# A minibinder against L-threonylcarbamoyladenylate synthase

The target is L-threonylcarbamoyladenylate synthase, an enzyme of tRNA modification, from the bacterial division Kazan-3B-28. The sequence used may represent a single domain.

Target sequence: MEIIKINPRQIDPGAIEVVWEVLLRGGVIVYPTDTVYGIGAVISSEVAIERIKRIKGRTNAKPISIMVRDIDMAEDYAVVKPGIERYLPGPYTVLLSKTDKVGRWISSSNLVGVRIPDYPFTRALMQQMIEPITTTSANLSGHPPVHSIESLTQQLEDKINEIDLIVDAGELPYNPPSILVSMAE

The site is largely helical. It includes a stretch from Glu17 to Arg25, an acidic stretch from Asp72 to Tyr77, and loop residues such as Ser44, Arg69, Lys101 and Ile130. The binder is a 94-residue protein that meets this surface with its second and third helices.

Starting binder: MSEEEKKVKKFTEEVKEKLKKLLREEAEKLVKEEASQSDLAAGAKKILERVYEELKKKYKVKDPERIFYRAARDDVKEYIKIAEEAEKKRKEKK

Structure prediction before any mutation:
Amino acid sequence: MEIIKINPRQIDPGAIEVVWEVLLRGGVIVYPTDTVYGIGAVISSEVAIERIKRIKGRTNAKPISIMVRDIDMAEDYAVVKPGIERYLPGPYTVLLSKTDKVGRWISSSNLVGVRIPDYPFTRALMQQMIEPITTTSANLSGHPPVHSIESLTQQLEDKINEIDLIVDAGELPYNPPSILVSMAE
Amino acid sequence: MSEEEKKVKKFTEEVKEKLKKLLREEAEKLVKEEASQSDLAAGAKKILERVYEELKKKYKVKDPERIFYRAARDDVKEYIKIAEEAEKKRKEKK
């Protein structure tokens, strides 16, 4: 498990390259967003996503959200509706009907949550991604979301060692988690 | 230079040589077919996996996964660039 520190006001391209390389080989990352610290991996890696579920103590009941670069990218993975640009980019998770490009390890139902966080790090990272990454809060299931890596370490204890790379942007503003908006029908 | 360092260097050179050719060919093919973003992603992933398995066996370097994906970086970026430029051109014609 590695930790890199970033300046959220001045994203170092070298840091993006490190994160991108970890994701490309199917690693699990913790990263800052416009809301809380998130945990993710590329959506094609069932192994990595099952590891995220174990870290969080998450059951298979609810779909995991995906982060996309833009609305055009989202159209391959979800049935996009007019007016979605009101919510994406932004602190929203938009629930949509999924396409067959979204594996059952992401969602066993017909739905998928979609995000485009309005945050410099995630925006820079997703410009280089060829597929979505999963996005969900890094906290243990049923526990408060975290706004610092120190709080995450205290909450996760030994489970933090199952994360391949932590992107530490310091203490995030105390924003709430993303707001769920359904546009599925 | 140690023997391991010499193996890593040859491994890296052949990774770059094979991926430069194969990824460019795949990108151009899929762009011509107007393939979706997800098809482009699947195409790249298949090529990376195939080349990784072949060259890992050939060179038997230590920590081959990290070395491979670091070596692949520039060619994957070029693949994405080709796909993005083609999509931009299609949107400009609409």

All structures and binding outcomes here come from computation, and none has been measured. Each mutant is made from the incumbent, the best design up to that point, and compared with it. Substitutions always belong to the binder, and the target's residues are marked as such.

1. The first mutant combines Gln37Arg, Lys45His and Tyr69Trp. The backbone of Gln37 hydrogen-bonds to target Asp76, Lys45 hydrogen-bonds to target Ser44, and Tyr69 lies against target Leu24 and Arg25. Model output for this mutant: impaired binding to the target. Arg37 adds a salt bridge to target Asp76 and touches target Met73, but brings its positive charge close to target Arg69. His45 exchanges its partner for target Glu131, while Trp69 keeps the contacts of the tyrosine. Repulsion may offset the new salt bridge, though any of the three substitutions could be responsible.

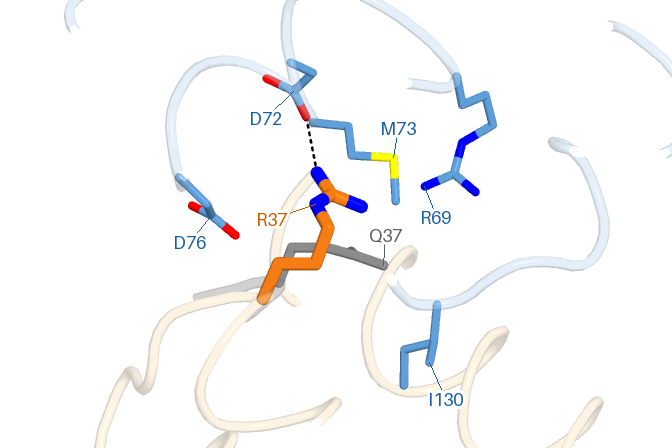
Gln37Arg near target Arg69, Met73 and Asp76, with the old side chain in gray, the new one in orange and target residues in blue. In every panel, a dashed line is a polar contact in that particular model; the text follows the consensus of the predictions, so the two can differ.

2. Ala41Lys replaces a methyl group on helix 2 that rests against target Ile130. The interaction made by this variant is predicted to lose much of its strength against the incumbent, and the model cannot place the binder reliably. A long, charged side chain probably fits poorly where the helix runs close to a hydrophobic residue.

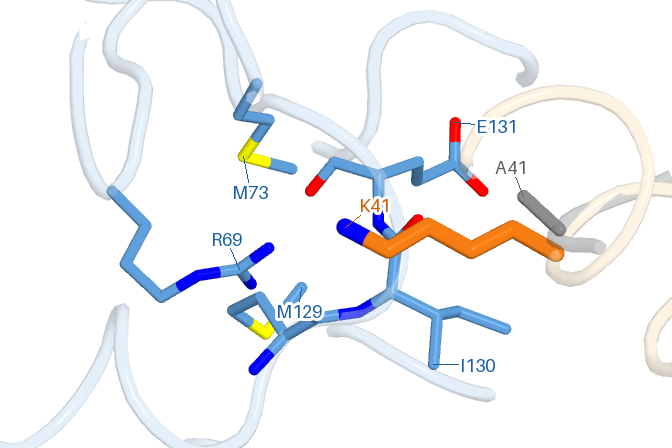
Ala41Lys superimposed on the incumbent's pose, near target Met129, Ile130 and Glu131.

3. Ala41Pro and Tyr69His alter the contact with target Ile130 and that with target Leu24 and Arg25, respectively. The pair is a large predicted loss for binding, with no dependable arrangement of the complex. Proline lacks the amide hydrogen that a helix normally uses, and histidine offers less nonpolar surface than tyrosine. Either could account for the result.

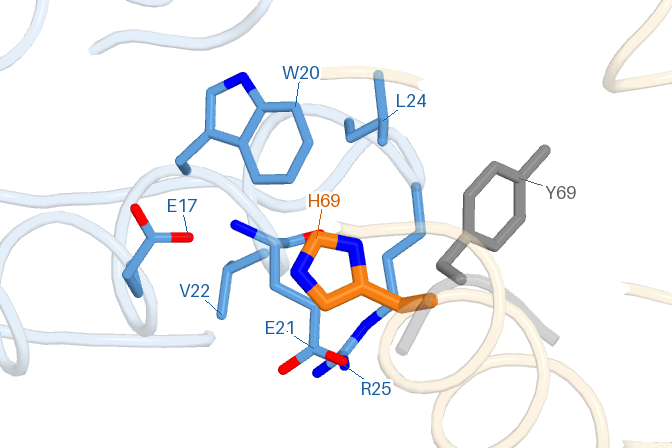
Tyr69His superimposed on the incumbent's pose, near target Glu21, Leu24 and Arg25.

4. This mutant carries Ser38Thr, Ala41Ser and Glu84Lys. Ser38 nestles against target Asp76, Tyr77 and Lys101, with a backbone hydrogen bond to the aspartate. Ala41 meets target Ile130, and Glu84 only grazes target Arg69 and Gln127. The model returns severely impaired binding and an uncertain placement. A branch at 38, a hydroxyl beside the isoleucine and a positive charge near the arginine are all plausible liabilities.

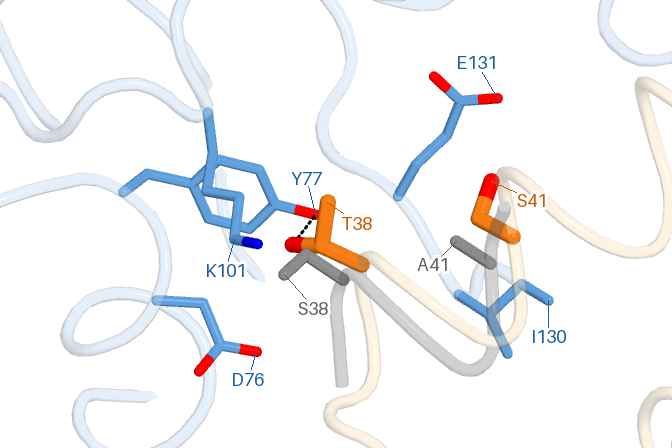
Ser38Thr and Ala41Ser, with target Asp76, Tyr77, Lys101 and Ile130.

5. Ala44Lys, Tyr69His and Lys77Ser are made together. Ala44 brushes target Ile130, Tyr69 covers target Leu24 and Arg25, and Lys77 forms a salt bridge with target Glu17. The modelled interaction is far weaker than the incumbent's, and its geometry is unresolved. Serine cannot replace the ion pair, but the other two substitutions may matter as much.

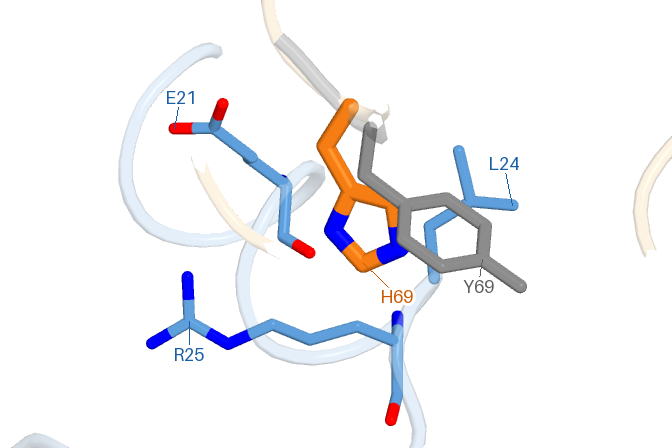
Tyr69His superimposed on the incumbent's pose, beside target Leu24 and Arg25.

6. Ala41Pro, Tyr69Phe and Val76Ala change residues that touch, in turn, target Ile130, target Leu24 and Arg25, and target Trp20. The combination is a heavy loss for predicted binding, and no credible complex emerges. The proline may distort helix 2, and alanine would cover less of the tryptophan than valine does. Little can be concluded about the conservative change to phenylalanine.

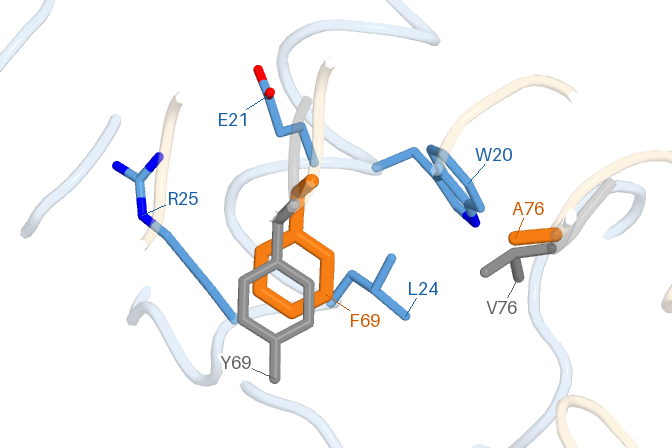
Tyr69Phe and Val76Ala superimposed on the incumbent's pose, near target Trp20, Leu24 and Arg25.

7. Ser38Val changes the residue lodged by target Asp76, Tyr77 and Lys101, and Arg73His changes one that lies along target Trp20. Model output for the pair: greatly impaired binding, without a trustworthy orientation. Valine, like threonine, branches close to the backbone and may crowd its neighbours. Histidine also lacks the reach of arginine and is mostly uncharged.

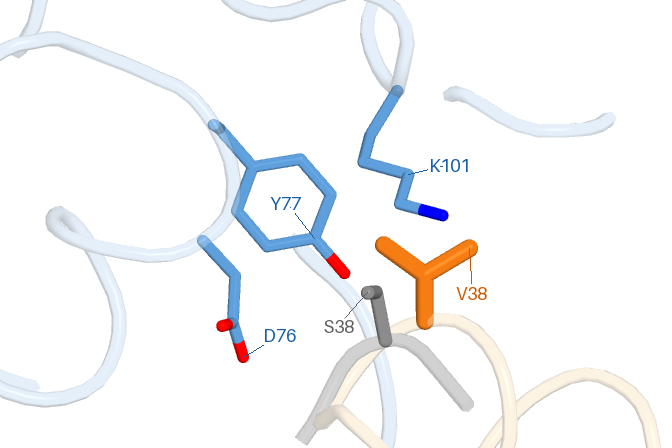
Ser38Val among target Asp76, Tyr77 and Lys101.

8. Ser38Gln alone lengthens the side chain facing target Asp76, Tyr77 and Lys101 while keeping it polar. The interaction is predicted to lose a great deal of strength, and the binder finds no well-defined position. Here the effect belongs to one substitution. The likely explanation is size, since a backbone near enough to hydrogen-bond to the target leaves little room for a side chain.

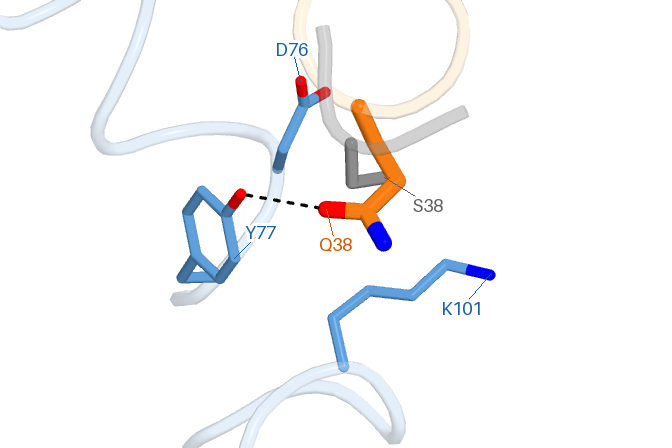
Ser38Gln among target Asp76, Tyr77 and Lys101.

9. Glu4Tyr changes a helix 1 residue with no persistent target contact, and Ser38Ala removes the hydroxyl beside target Asp76, Tyr77 and Lys101. The pair is a predicted gain for binding and becomes the incumbent. Ala38 retains all three neighbours and the backbone hydrogen bond, while Tyr4 stays clear of the target. Alanine is small, favors helices and has no hydroxyl to desolvate. Its location makes it the likelier contributor, although the two substitutions are not tested separately.

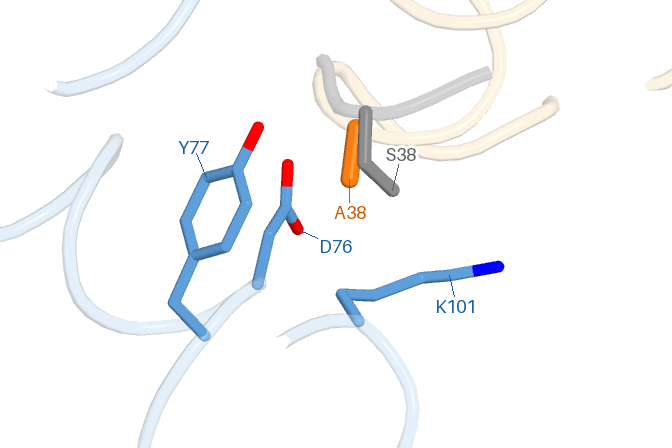
Ser38Ala among target Asp76, Tyr77 and Lys101.

10. Glu65Ile, Tyr69His and Ile80Tyr all fall on helix 3. Glu65 touches target Arg25, Tyr69 touches target Leu24 and Arg25, and Ile80 meets target Ile130. The model reports sharply impaired binding and cannot settle on a complex. Isoleucine removes a polar partner from beside the arginine, and tyrosine may be too bulky at 80. His69 again accompanies a large drop, but always with other substitutions.

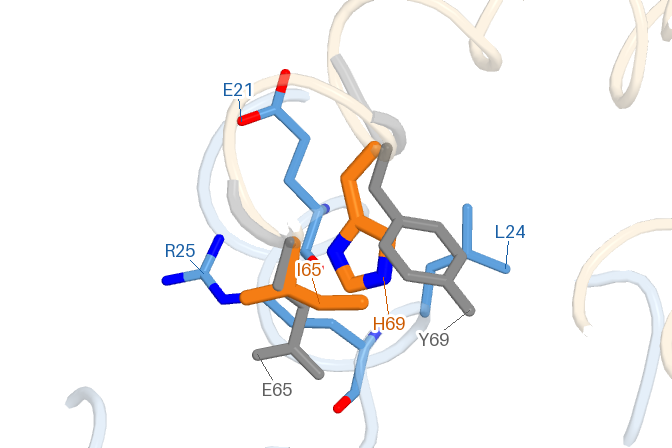
Tyr69His and Glu65Ile superimposed on the incumbent's pose, near target Leu24 and Arg25.

11. The next mutant combines Gln37Asp, Ala38Tyr and Arg70Gln. In the incumbent, Gln37 hydrogen-bonds to target Arg69 and, through its backbone, to target Asp76. Ala38 sits by target Asp76, Tyr77 and Lys101, and Arg70 forms a salt bridge with target Glu21. The computed interaction falls far below the incumbent's, with no reliable docking. Plausible causes are an aspartate facing an acidic helix, a ring in the confined space at 38, and the removal of an ion pair.

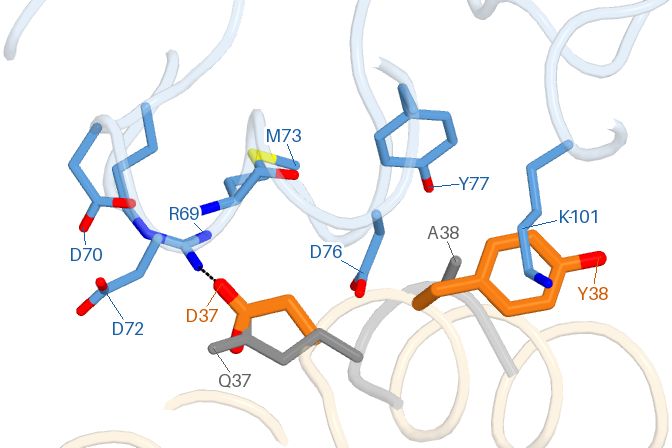
Gln37Asp and Ala38Tyr, with target Arg69, Asp72, Asp76, Tyr77 and Lys101.

12. Asp39Gln and Lys91Ala each neutralize a charge. Asp39 pairs with target Lys101, and Lys91 with target Asp72 and Glu75. Together they are a large predicted loss for binding, and the placement becomes uncertain. Neither replacement can form a salt bridge, which suggests that charge pairing at one or both positions helps to orient the binder.

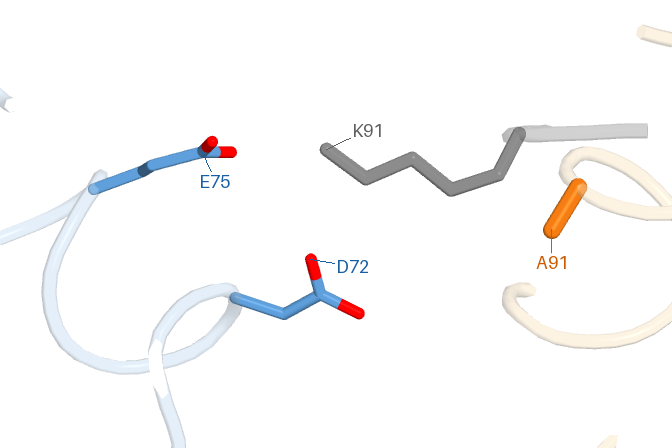
Lys91Ala superimposed on the incumbent's pose, near target Asp72 and Glu75.

13. Gln37Leu alone replaces the residue that hydrogen-bonds to target Arg69 and, by its backbone, to target Asp76. Model output for Gln37Leu: improved binding to the target. The mutant becomes the incumbent. Leu37 gives up those hydrogen bonds and settles against target Ile130. On helix 3, the backbone of Arg70 gains a hydrogen bond to target Glu21, and Lys77 and Ile80 now touch target Trp20. Covering the isoleucine is apparently worth more than the polar contacts, and a small adjustment of the whole binder may add to the benefit.

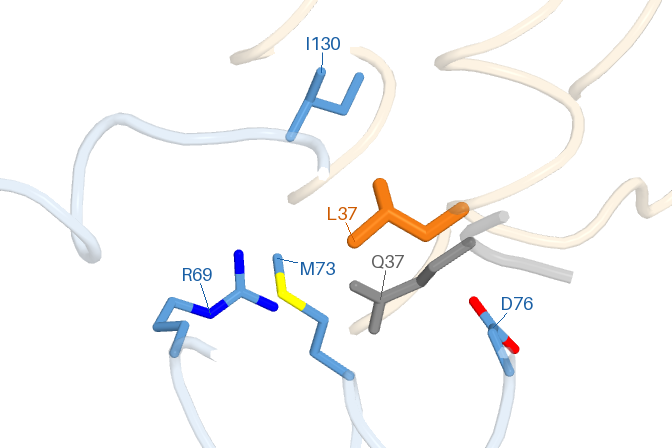
Gln37Leu, with target Arg69, Met73, Asp76 and Ile130.

14. Lys16Arg and Asp75Glu are conservative changes at positions without lasting target contacts, and the accompanying Lys45Ala shortens a side chain that touches target Ser44. The interaction made by this variant is predicted to lose strength against the incumbent. None of the three new residues engages the target. Glu84 gains a contact with target Ile130, but Tyr79 loses its own, and Arg73 loses a salt bridge to target Glu17. Truncating Lys45 is the most direct explanation, though indirect effects of the others remain possible.

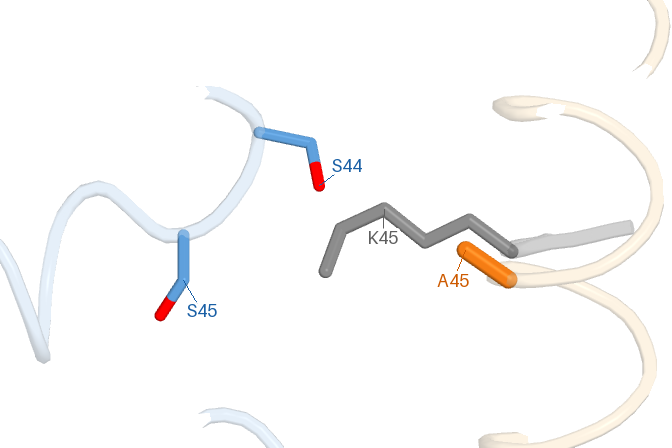
Lys45Ala beside target Ser44 and Ser45.

15. Glu65Asn, Lys77Arg and Glu87Gln are introduced together. Glu65 lies against target Arg25, Lys77 pairs with target Glu17 and touches target Trp20, and Glu87 forms a salt bridge with target Arg69. The set is a predicted gain for binding and is carried forward. Asn65 keeps its contact and adds a hydrogen bond to the backbone of target Arg25. Arg77 keeps both partners of the lysine, while Gln87 only skims target Arg69 and Asp72. The new hydrogen bond, or a flat guanidinium group near the tryptophan, may outweigh the lost salt bridge, but no single substitution can be credited.

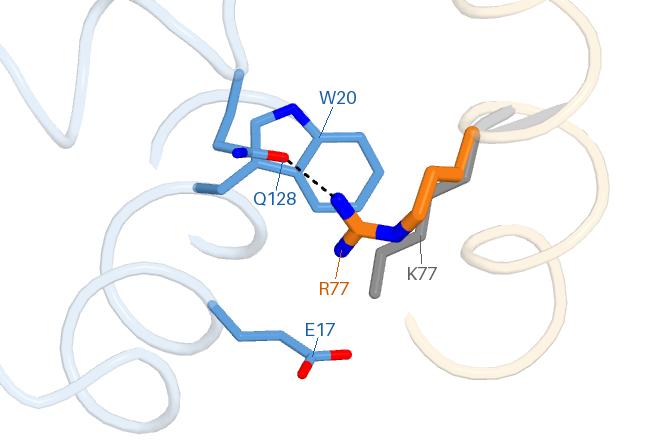
Lys77Arg, with target Glu17, Trp20 and Gln128.

16. Leu37Gln, Ala38Phe and Ile80Val affect two residues that touch target Ile130 and, at 38, the one beside target Asp76, Tyr77 and Lys101. The model gives strongly impaired binding. Gln37 recovers its earlier hydrogen bonds and adds one to the backbone of target Ile130, while Phe38 and Val80 keep their predecessors' partners. However, Asp39 loses its salt bridge to target Lys101, Glu84 loses one to target Arg69, and Tyr79 leaves target Ile130. The phenyl ring may wedge the surfaces apart, and the other substitutions probably leave the isoleucine less well covered.

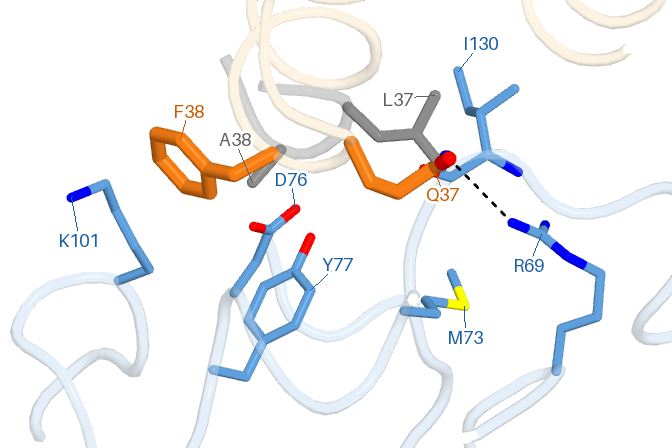
Ala38Phe and Leu37Gln, with target Arg69, Asp76, Tyr77, Lys101 and Ile130.

17. Arg70Lys changes the salt-bridge partner of target Glu21, and Ile80Gly removes a side chain that meets target Ile130. The modelled interaction is much weaker than the incumbent's. Lys70 and Gly80 scarcely reach those partners. Leu37 shifts from target Ile130 to target Met73, regaining the backbone hydrogen bond to target Asp76, and Asn65 loses its hydrogen bond to target Arg25. Glycine probably leaves a gap and loosens the helix, while lysine, despite its charge, does not maintain the ion pair.

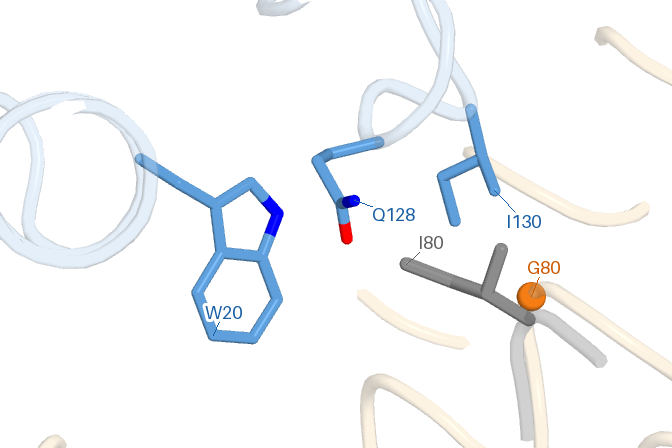
Ile80Gly, with target Trp20, Gln128 and Ile130.

The best design overall is mutant 15, which carries Glu4Tyr, Gln37Leu, Ser38Ala, Glu65Asn, Lys77Arg and Glu87Gln. Its predicted binding is far better than that of the starting design, and its interface is modelled with confidence.

Final binder: MSEYEKKVKKFTEEVKEKLKKLLREEAEKLVKEEASLADLAAGAKKILERVYEELKKKYKVKDPNRIFYRAARDDVREYIKIAEEAQKKRKEKK

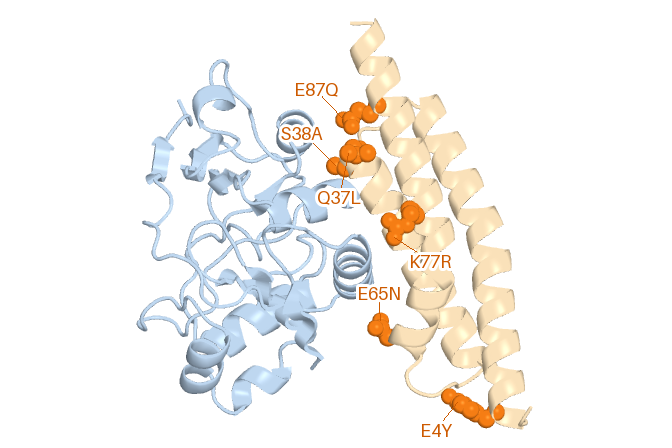
The final complex, with the target in pale blue, the binder in pale orange and the side chains that differ from the start as orange spheres.

The predictions favor a binder that surrounds target Ile130 with nonpolar surface, supplied here by Leu37, Ala41, Tyr79 and Ile80. They also favor very small side chains where helix 2 approaches the target, with alanine at both 38 and 41. The firmest evidence comes from single substitutions: leucine at 37 improves predicted binding, whereas glutamine at 38 and lysine at 41 greatly impair it.

Along the target's Glu17 to Arg25 helix, the favored design mixes packing with positive charge. Tyr69 and Val76 cover target Leu24, and Arg73, Val76 and Arg77 lie against target Trp20. Arginines at 70, 73 and 77 pair with target Glu17 and Glu21, and Asn65 hydrogen-bonds to the backbone of target Arg25. Elsewhere, Asp39 pairs with target Lys101, Glu84 with target Arg69 and Lys91 with target Glu75, while Lys45 hydrogen-bonds to target Ser44. Support for these positions comes from modelled contacts and combined substitutions, so their individual weights are uncertain.

The predictions disfavor anything larger than serine at 38 and a long, charged side chain at 41. With less certainty, they also argue against charge at 37, proline at 41, histidine at 69, a smaller or much bulkier residue at 80, and removal of the charges at 39, 70, 77 and 91.